# A minibinder for a Treponema helix-turn-helix regulator

The binder covers a largely helical surface near the C-terminus of a helix-turn-helix transcriptional regulator from Treponema, where nonpolar side chains lie among charged ones. Every structure and effect here comes from prediction, with no binding measured.

Target: MSFRNRLREEISYKGFTIKELSAKVGVSNSTFLSYVDARGVLPNVETAVKIAKALGVSVEYLVTGENSNKNVNIQENRDKKEILHIIEKFEDNKIKAVKTIVNAIAEM

Starting binder, 69 residues: SEIERKRQAFIRKYPKFYRVLNATKAQVRRDAREEPNPSESTREQTRQLMRLLNRIFAIQFARYLRSLQ

The two are predicted to dock like this:
Amino acid sequence: MSFRNRLREEISYKGFTIKELSAKVGVSNSTFLSYVDARGVLPNVETAVKIAKALGVSVEYLVTGENSNKNVNIQENRDKKEILHIIEKFEDNKIKAVKTIVNAIAEM
Amino acid sequence: SEIERKRQAFIRKYPKFYRVLNATKAQVRRDAREEPNPSESTREQTRQLMRLLNRIFAIQFARYLRSLQ
């Protein structure tokens, strides 16, 4: 599986738009599209690092498909912080939904 | 396909999680439809919650796949 395909999969799994990622990484929408469309342009190293950071994965994973234990731990920390930030201001009915699914996960 | 077969096996192993997740998503959608004139903050919270719920399935399925190795 190629860098393009893993990048496309991570974008889809995380639910980002091209517009959001382009802005976060500091490239034009057209430039970012070249990384994910049929052209399959490889970003330079500096841009690849920014993409990996935005997606919460390692550059190594995007390039090779392999993870390290170190990268898994960093991703878990980022996910925890992101979730806490998102739910901090949730209205009561939305917090109840989060609680319900957290309890279901705990019972797995 | 092989991935779909593993997805169905995951669902069969954790049927309560799958039911609760789907019921929770349905309730979030219902609440959103029934709220009159929601603020932009409320709309954004609904979008964020739905994104989170969709990611939760992917995360738990990925963990299941790793457990098979």

Each round makes replacements in the incumbent, the best binder so far, and is judged against it.

## The contacts around target Met108 and Ala97

Q: Round 1. True or false: Phe10→Leu with Tyr14→Phe would cost some binding.

A: True, binding is predicted to fall. Both original rings rest on target Met108, and the variant has no reliable pose. Losing a ring or a hydroxyl may loosen that cover.

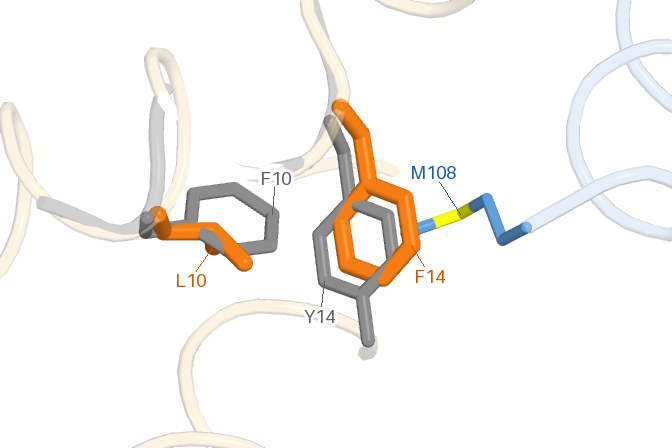
Phe10→Leu and Tyr14→Phe, overlaid on the earlier pose by target Met108, with old side chains gray, new ones orange and target residues blue. Only one of the repeated predictions is pictured each time, with dashes for its possible hydrogen bonds; the text follows the consensus of the predictions, so the two can differ.

Q: Round 2. Is Phe10→His, Phe17→Ala, Thr42→Ile and Gln60→Leu worth synthesizing for tighter binding?

A: No, it is predicted to bind worse. His10 leaves target Met108, Ala17 cannot reach target Ile101 or Ile105, and Ile42 loses the hydrogen bond to target Glu91. Leu60 adds target Ile105, but the pose shifts and binder Ile56 loses its packing.

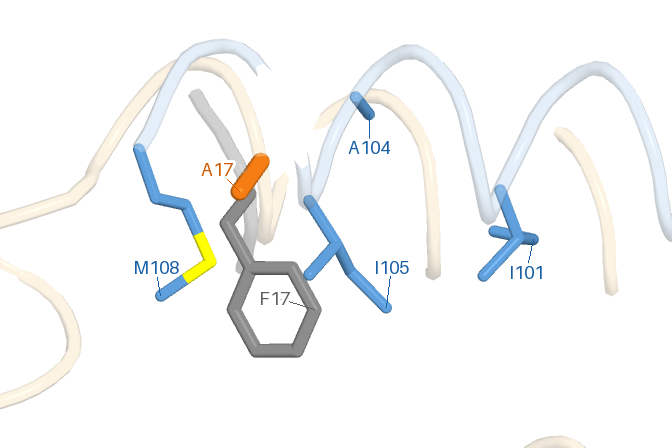
Phe17→Ala beside target Ile101, Ile105 and Met108.

Q: Round 3. Is Thr24→Ile with Gln48→Met a gain-of-affinity change?

A: No, predicted affinity drops. Binder Thr24 lies against target Ala97, and binder Gln48 against target Ile86 and Phe90. Greasier side chains might seem to suit these partners, yet no dependable pose emerges.

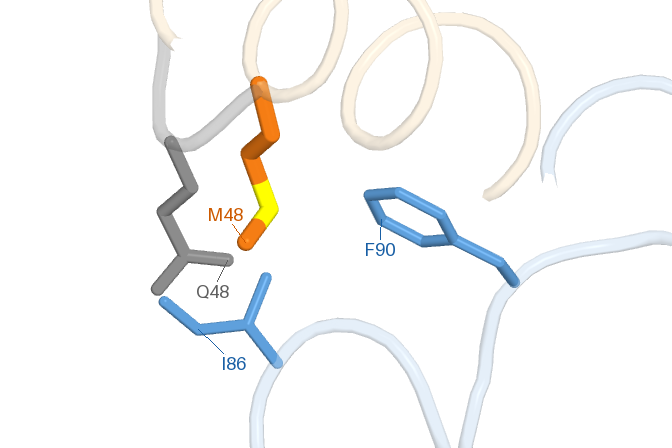
Gln48→Met beside target Ile86 and Phe90.

## The target's Phe90 loop and its neighbors

Q: Round 4. With Val20→Gln, Gln45→Tyr, Thr46→Asp and Gln48→Ser, would the complex be more or less stable?

A: Much less stable in the model, with no convincing pose. Binder Gln45 normally hydrogen-bonds to the backbone of target Lys89 and Glu91, which tyrosine may be unable to copy. The others disturb packing on target Ala104, Ile86 and Phe90, and a faint contact with target Lys94.

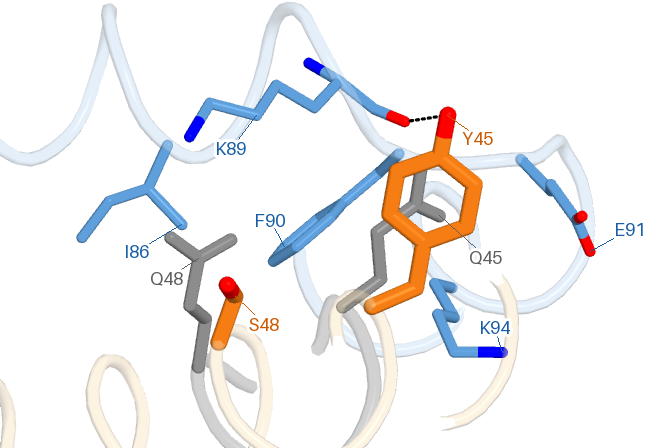
Gln45→Tyr and Gln48→Ser by target Ile86, Lys89, Phe90 and Glu91.

Q: Round 5. True or false: Phe17→Leu with Gln45→Ser would weaken binding.

A: True, and the predicted loss is large. The placement becomes uncertain. Leucine probably covers less of target Ile101, Ile105 and Met108, while serine may be too short to reach the loop backbone.

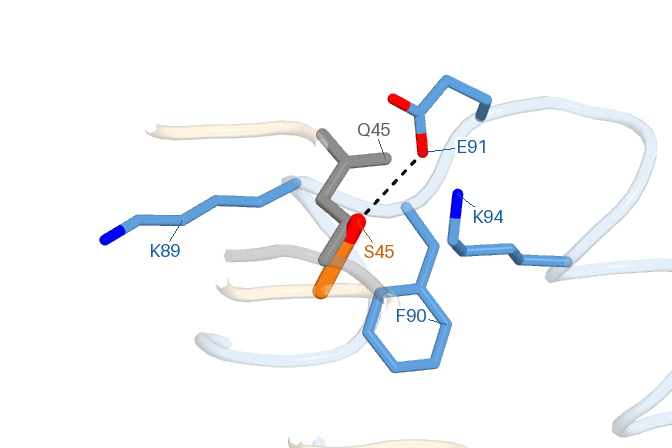
Gln45→Ser beside target Lys89, Phe90 and Glu91.

Q: Round 6. Does Leu21→Trp with Leu49→Phe merit synthesis?

A: No, weaker binding is expected. Binder Leu21 meets target Ile101, and binder Leu49 meets target Phe90 and Lys94. No trustworthy pose remains, perhaps because the rings crowd these sites.

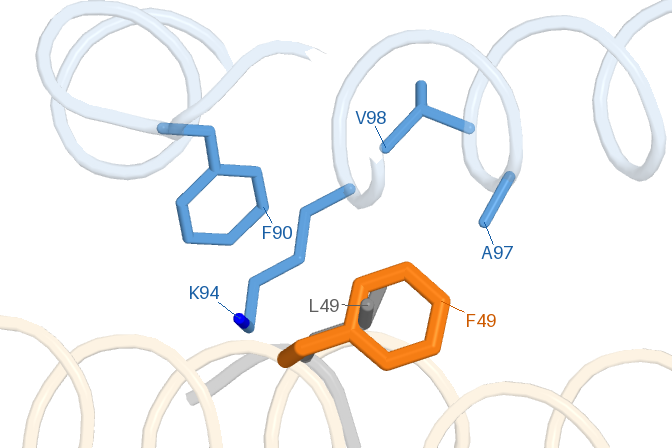
Leu49→Phe beside target Phe90 and Lys94.

## Charges along the binder's third helix

Q: Round 7. Does Thr42→Ser with Ala62→Arg raise affinity?

A: Yes, predicted affinity improves, making this the incumbent. Ser42 gives up the hydrogen bond to target Glu91. Where alanine had no lasting partner, Arg62 forms a salt bridge with target Glu10 and lies against target Tyr13, which binder Ala58 now also meets. That added reach plausibly explains the gain, though neither replacement is tested alone.

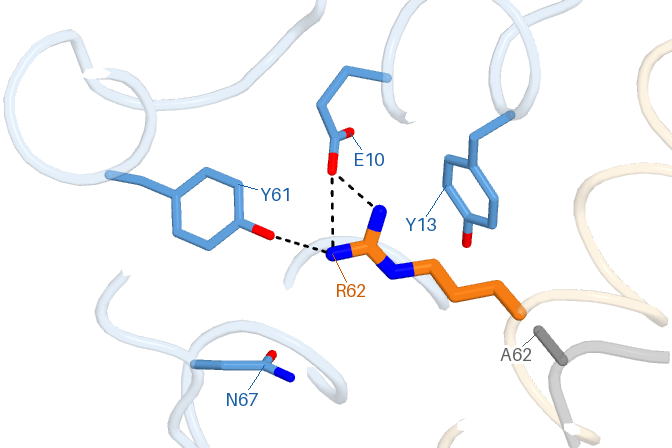
Ala62→Arg beside target Glu10 and Tyr13.

Q: Round 8. Would Val20→Lys, Thr24→Val, Gln45→Glu and Gln60→Phe make the complex more or less stable?

A: Far less stable, by prediction. Lys20 still meets target Ala104, and Val24 and Phe60 broaden their packing. Glu45 pairs with target Lys94, but sits near the like charge of target Glu91 and, lacking an amide donor, loses the bond to target Lys89. Binder Phe10 leaves target Met108, and binder Lys16 and Arg66 lose their salt bridges.

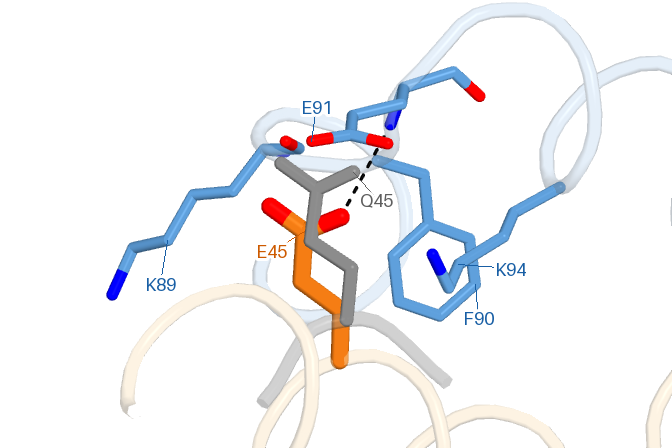
Gln45→Glu beside target Lys89, Glu91 and Lys94.

Q: Round 9. True or false: Arg62→Ala with Arg66→Glu would sacrifice some binding.

A: True, the model shows a loss. The salt bridges to target Glu10 and Glu76 vanish, as does packing on target Tyr13. Positive charge seems to suit this end of the helix.

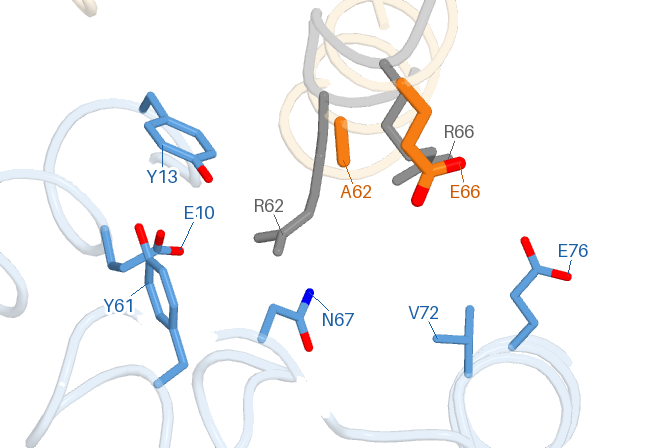
Arg62→Ala and Arg66→Glu with target Glu10, Tyr13 and Glu76.

Q: Round 10. Is Gln45→Met with Arg55→Asp worth making?

A: No, it is expected to bind much worse, and its pose is unresolved. Methionine cannot reproduce the amide's backbone bonds, and aspartate puts an acid where arginine paired with target Glu82.

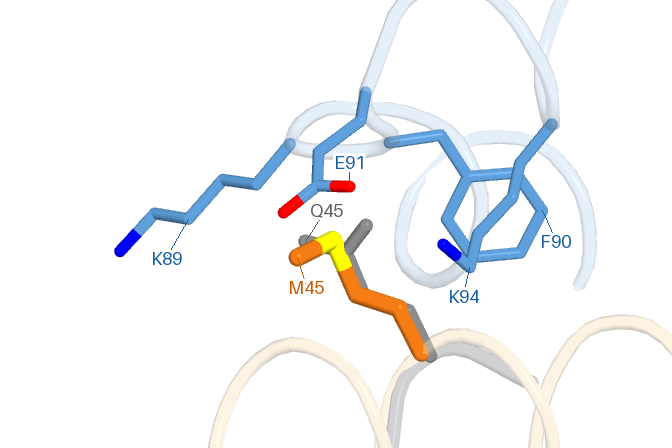
Gln45→Met overlaid on the earlier pose by target Lys89, Phe90 and Glu91.

Q: Round 11. Do Gln45→Ala, Gln48→Leu, Asn54→Leu and Gln60→Ser increase affinity?

A: No, computed affinity falls sharply, leaving no credible pose. Alanine cannot bond to the loop, and serine may fall short of target Met108. The leucines replace amides that lay on target Ile86 and Phe90 or grazed target Gly15.

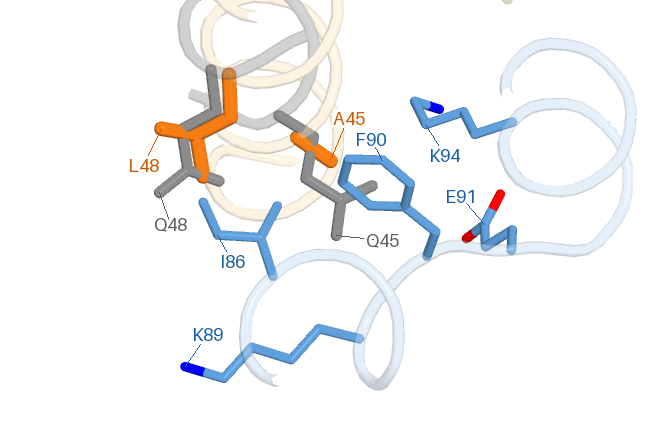
Gln45→Ala and Gln48→Leu by target Ile86, Lys89, Phe90 and Glu91.

Q: Round 12. With Arg51→Tyr and Asn54→Asp, is the complex more or less stable?

A: More stable in the model, so this becomes the incumbent. Tyr51 trades a salt bridge with target Glu20 for a hydrogen bond to target Glu82 and packing on target Ile86, a sensible job for a hydroxyl-bearing ring. Asp54 has no regular partner. Binder Leu49 gains target Ala97 and binder Gln60 gains target Ile105, while binder Glu35 escapes the like charge of target Glu91. Binder Ala58 and Arg62 let go of target Tyr13 and Glu10, respectively.

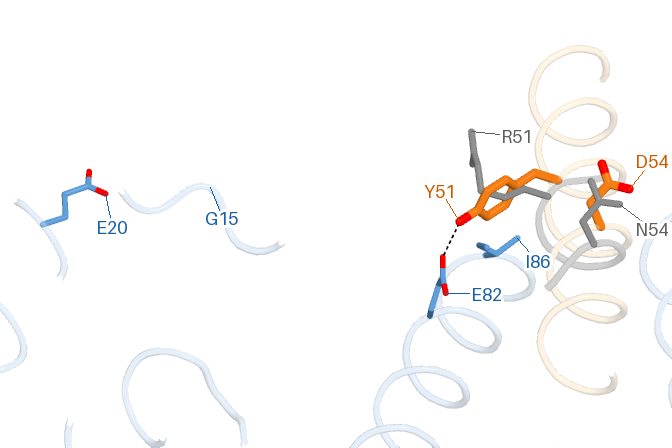
Arg51→Tyr and Asn54→Asp with target Gly15, Glu20, Glu82 and Ile86.

## The nonpolar center

Q: Round 13. True or false: Phe17→Leu, Leu49→Phe, Tyr51→His and Ile59→Val would erode binding.

A: True, the predicted loss is severe, with no settled pose. These resize side chains facing target Ile101, Phe90, Ile86 and Asp79, respectively, so any of them could spoil the fit.

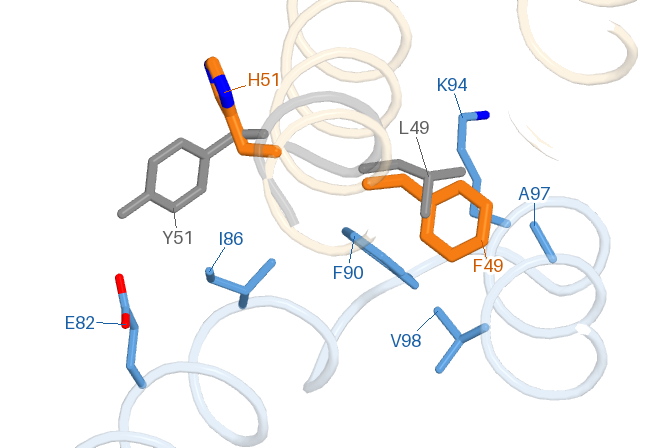
Leu49→Phe and Tyr51→His overlaid on the earlier pose by target Glu82, Ile86 and Phe90.

Q: Round 14. For tighter binding, should Val20→Ile, Leu21→Met, Gln45→Tyr and Gln60→Leu be synthesized?

A: No, far weaker binding is predicted. Ile20, Met21 and Leu60 keep their partners, but Tyr45 loses the backbone bonds and target Phe90. Some packing appears elsewhere, while binder Phe17, Leu49 and Ile56 lose target Ile101, Lys94 and Ile105, respectively. Nonpolar contact seems a poor substitute for the loop bonds.

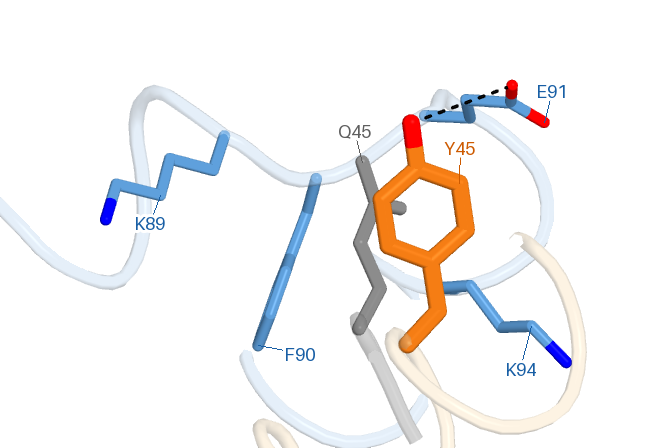
Gln45→Tyr beside target Phe90, Glu91 and Lys94.

Q: Round 15. Do Lys16→Ala, Thr24→Ala, Leu52→Pro and Leu53→Phe bring a gain in affinity?

A: No, modelled affinity plunges and the pose is doubtful. The alanines remove the charge paired with target Glu107 and trim the side chain on target Ala97. Proline probably distorts the helix facing target Ile83, and phenylalanine may crowd target Ile101.

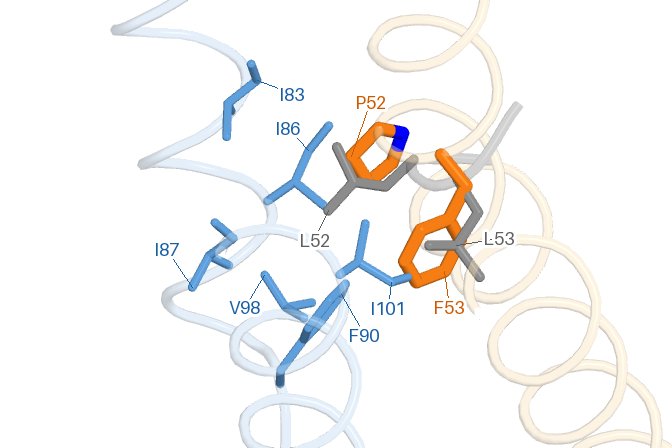
Leu52→Pro and Leu53→Phe beside target Ile83 and Ile101.

Q: Round 16. Would Phe17→Met with Gln45→Trp leave the complex more or less stable?

A: Much less stable, as computed, and without a reliable placement. A flexible chain replaces the ring on target Ile101, Ile105 and Met108, and bulky tryptophan is unlikely to mimic glutamine at the loop.

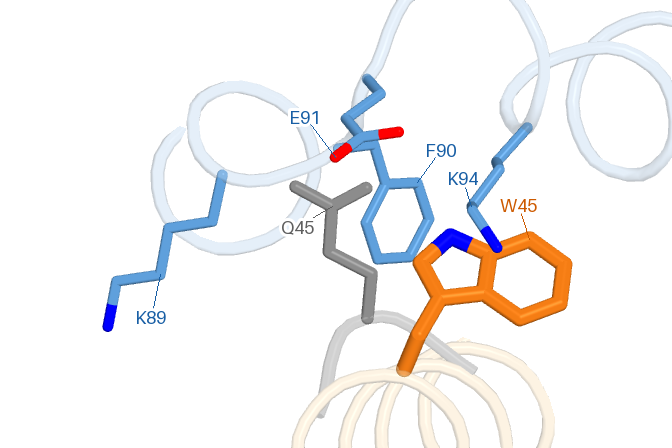
Gln45→Trp beside target Lys89, Phe90 and Glu91.

## Along the third helix, from target Lys94 to Asp79

Q: Round 17. True or false: Ser42→Gly with Arg62→Leu would cost binding.

A: True, heavily so in the prediction. Arg62 pairs with target Asp79 in the incumbent, whereas leucine finds no partner. Gly42 only brushes target Lys94 and may loosen the helix. Binder Arg55 also loses its bridge to target Glu82, and binder Glu35 again nears target Glu91.

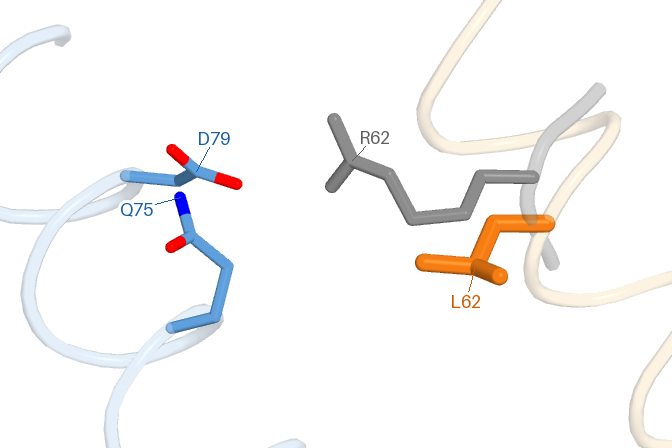
Arg62→Leu beside target Gln75 and Asp79.

Q: Round 18. Is Leu49→Glu with Gln60→Glu worth synthesizing?

A: No, it is predicted to bind far worse, with no believable pose. Acids now replace side chains that rested on target Phe90, Ala97, Ile105 and Met108, where burying charge is probably costly.

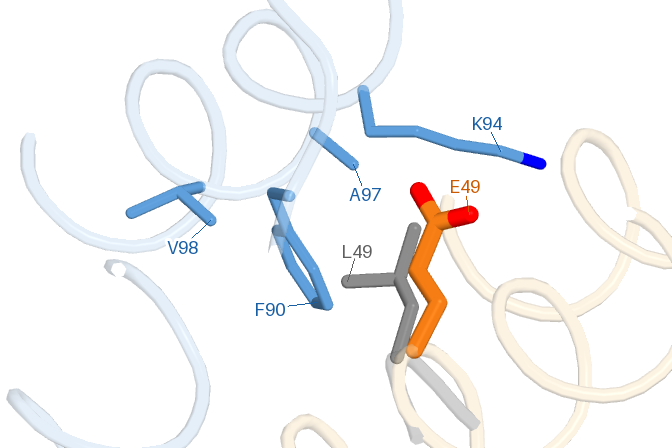
Leu49→Glu beside target Phe90, Lys94 and Ala97.

Q: Round 19. Do Ile3→Leu, Ser42→Asp, Ala58→Glu and Phe61→Tyr improve affinity?

A: Yes, predicted affinity rises, giving a new incumbent. Serine only grazed the target, but Asp42 forms a salt bridge with target Lys94, despite nearby target Glu91. Binder Leu52 adds target Ile86. The other replacements make no lasting target contact, so contacts cannot explain any share they have in the gain.

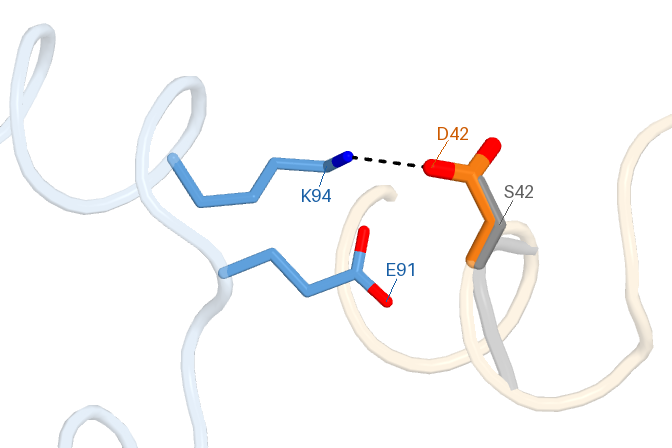
Ser42→Asp by target Glu91 and Lys94, with the old binder overlaid on the new pose.

## The whole interface

The best design comes from round 19 and is predicted to bind far better than the start, with a confidently modelled interface. It carries Ile3→Leu, Thr42→Asp, Arg51→Tyr, Asn54→Asp, Ala58→Glu, Phe61→Tyr and Ala62→Arg.

Final binder: SELERKRQAFIRKYPKFYRVLNATKAQVRRDAREEPNPSESDREQTRQLMYLLDRIFEIQYRRYLRSLQ

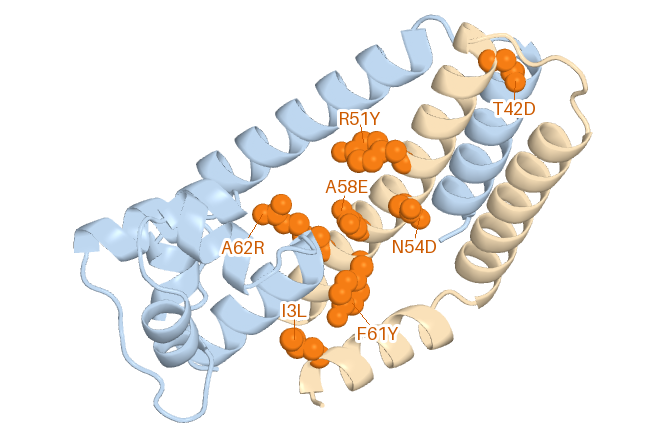
The final complex, with the target pale blue, the binder pale orange and side chains that differ from the start as orange spheres.

Replacements always come in groups, so lessons about single positions are inferences. The predictions favor rings at binder positions 10, 14 and 17 over target Met108, with binder Phe17 also covering target Ile101 and Ile105. They favor aliphatic side chains at binder positions 20, 21, 49, 52, 53 and 56 along the target's nonpolar face, and glutamine at binder position 45 for the loop backbone. Every variant replacing that glutamine fares far worse.

Around this center, they favor binder Tyr51 against target Glu82 and Ile86, binder Asp42 opposite target Lys94, and positive charge at binder positions 16, 55, 62 and 66, although binder Arg62 has no fixed partner across the designs. They argue against bulkier rings in place of the central leucines, proline within the third helix, and acids facing nonpolar or acidic parts of the target.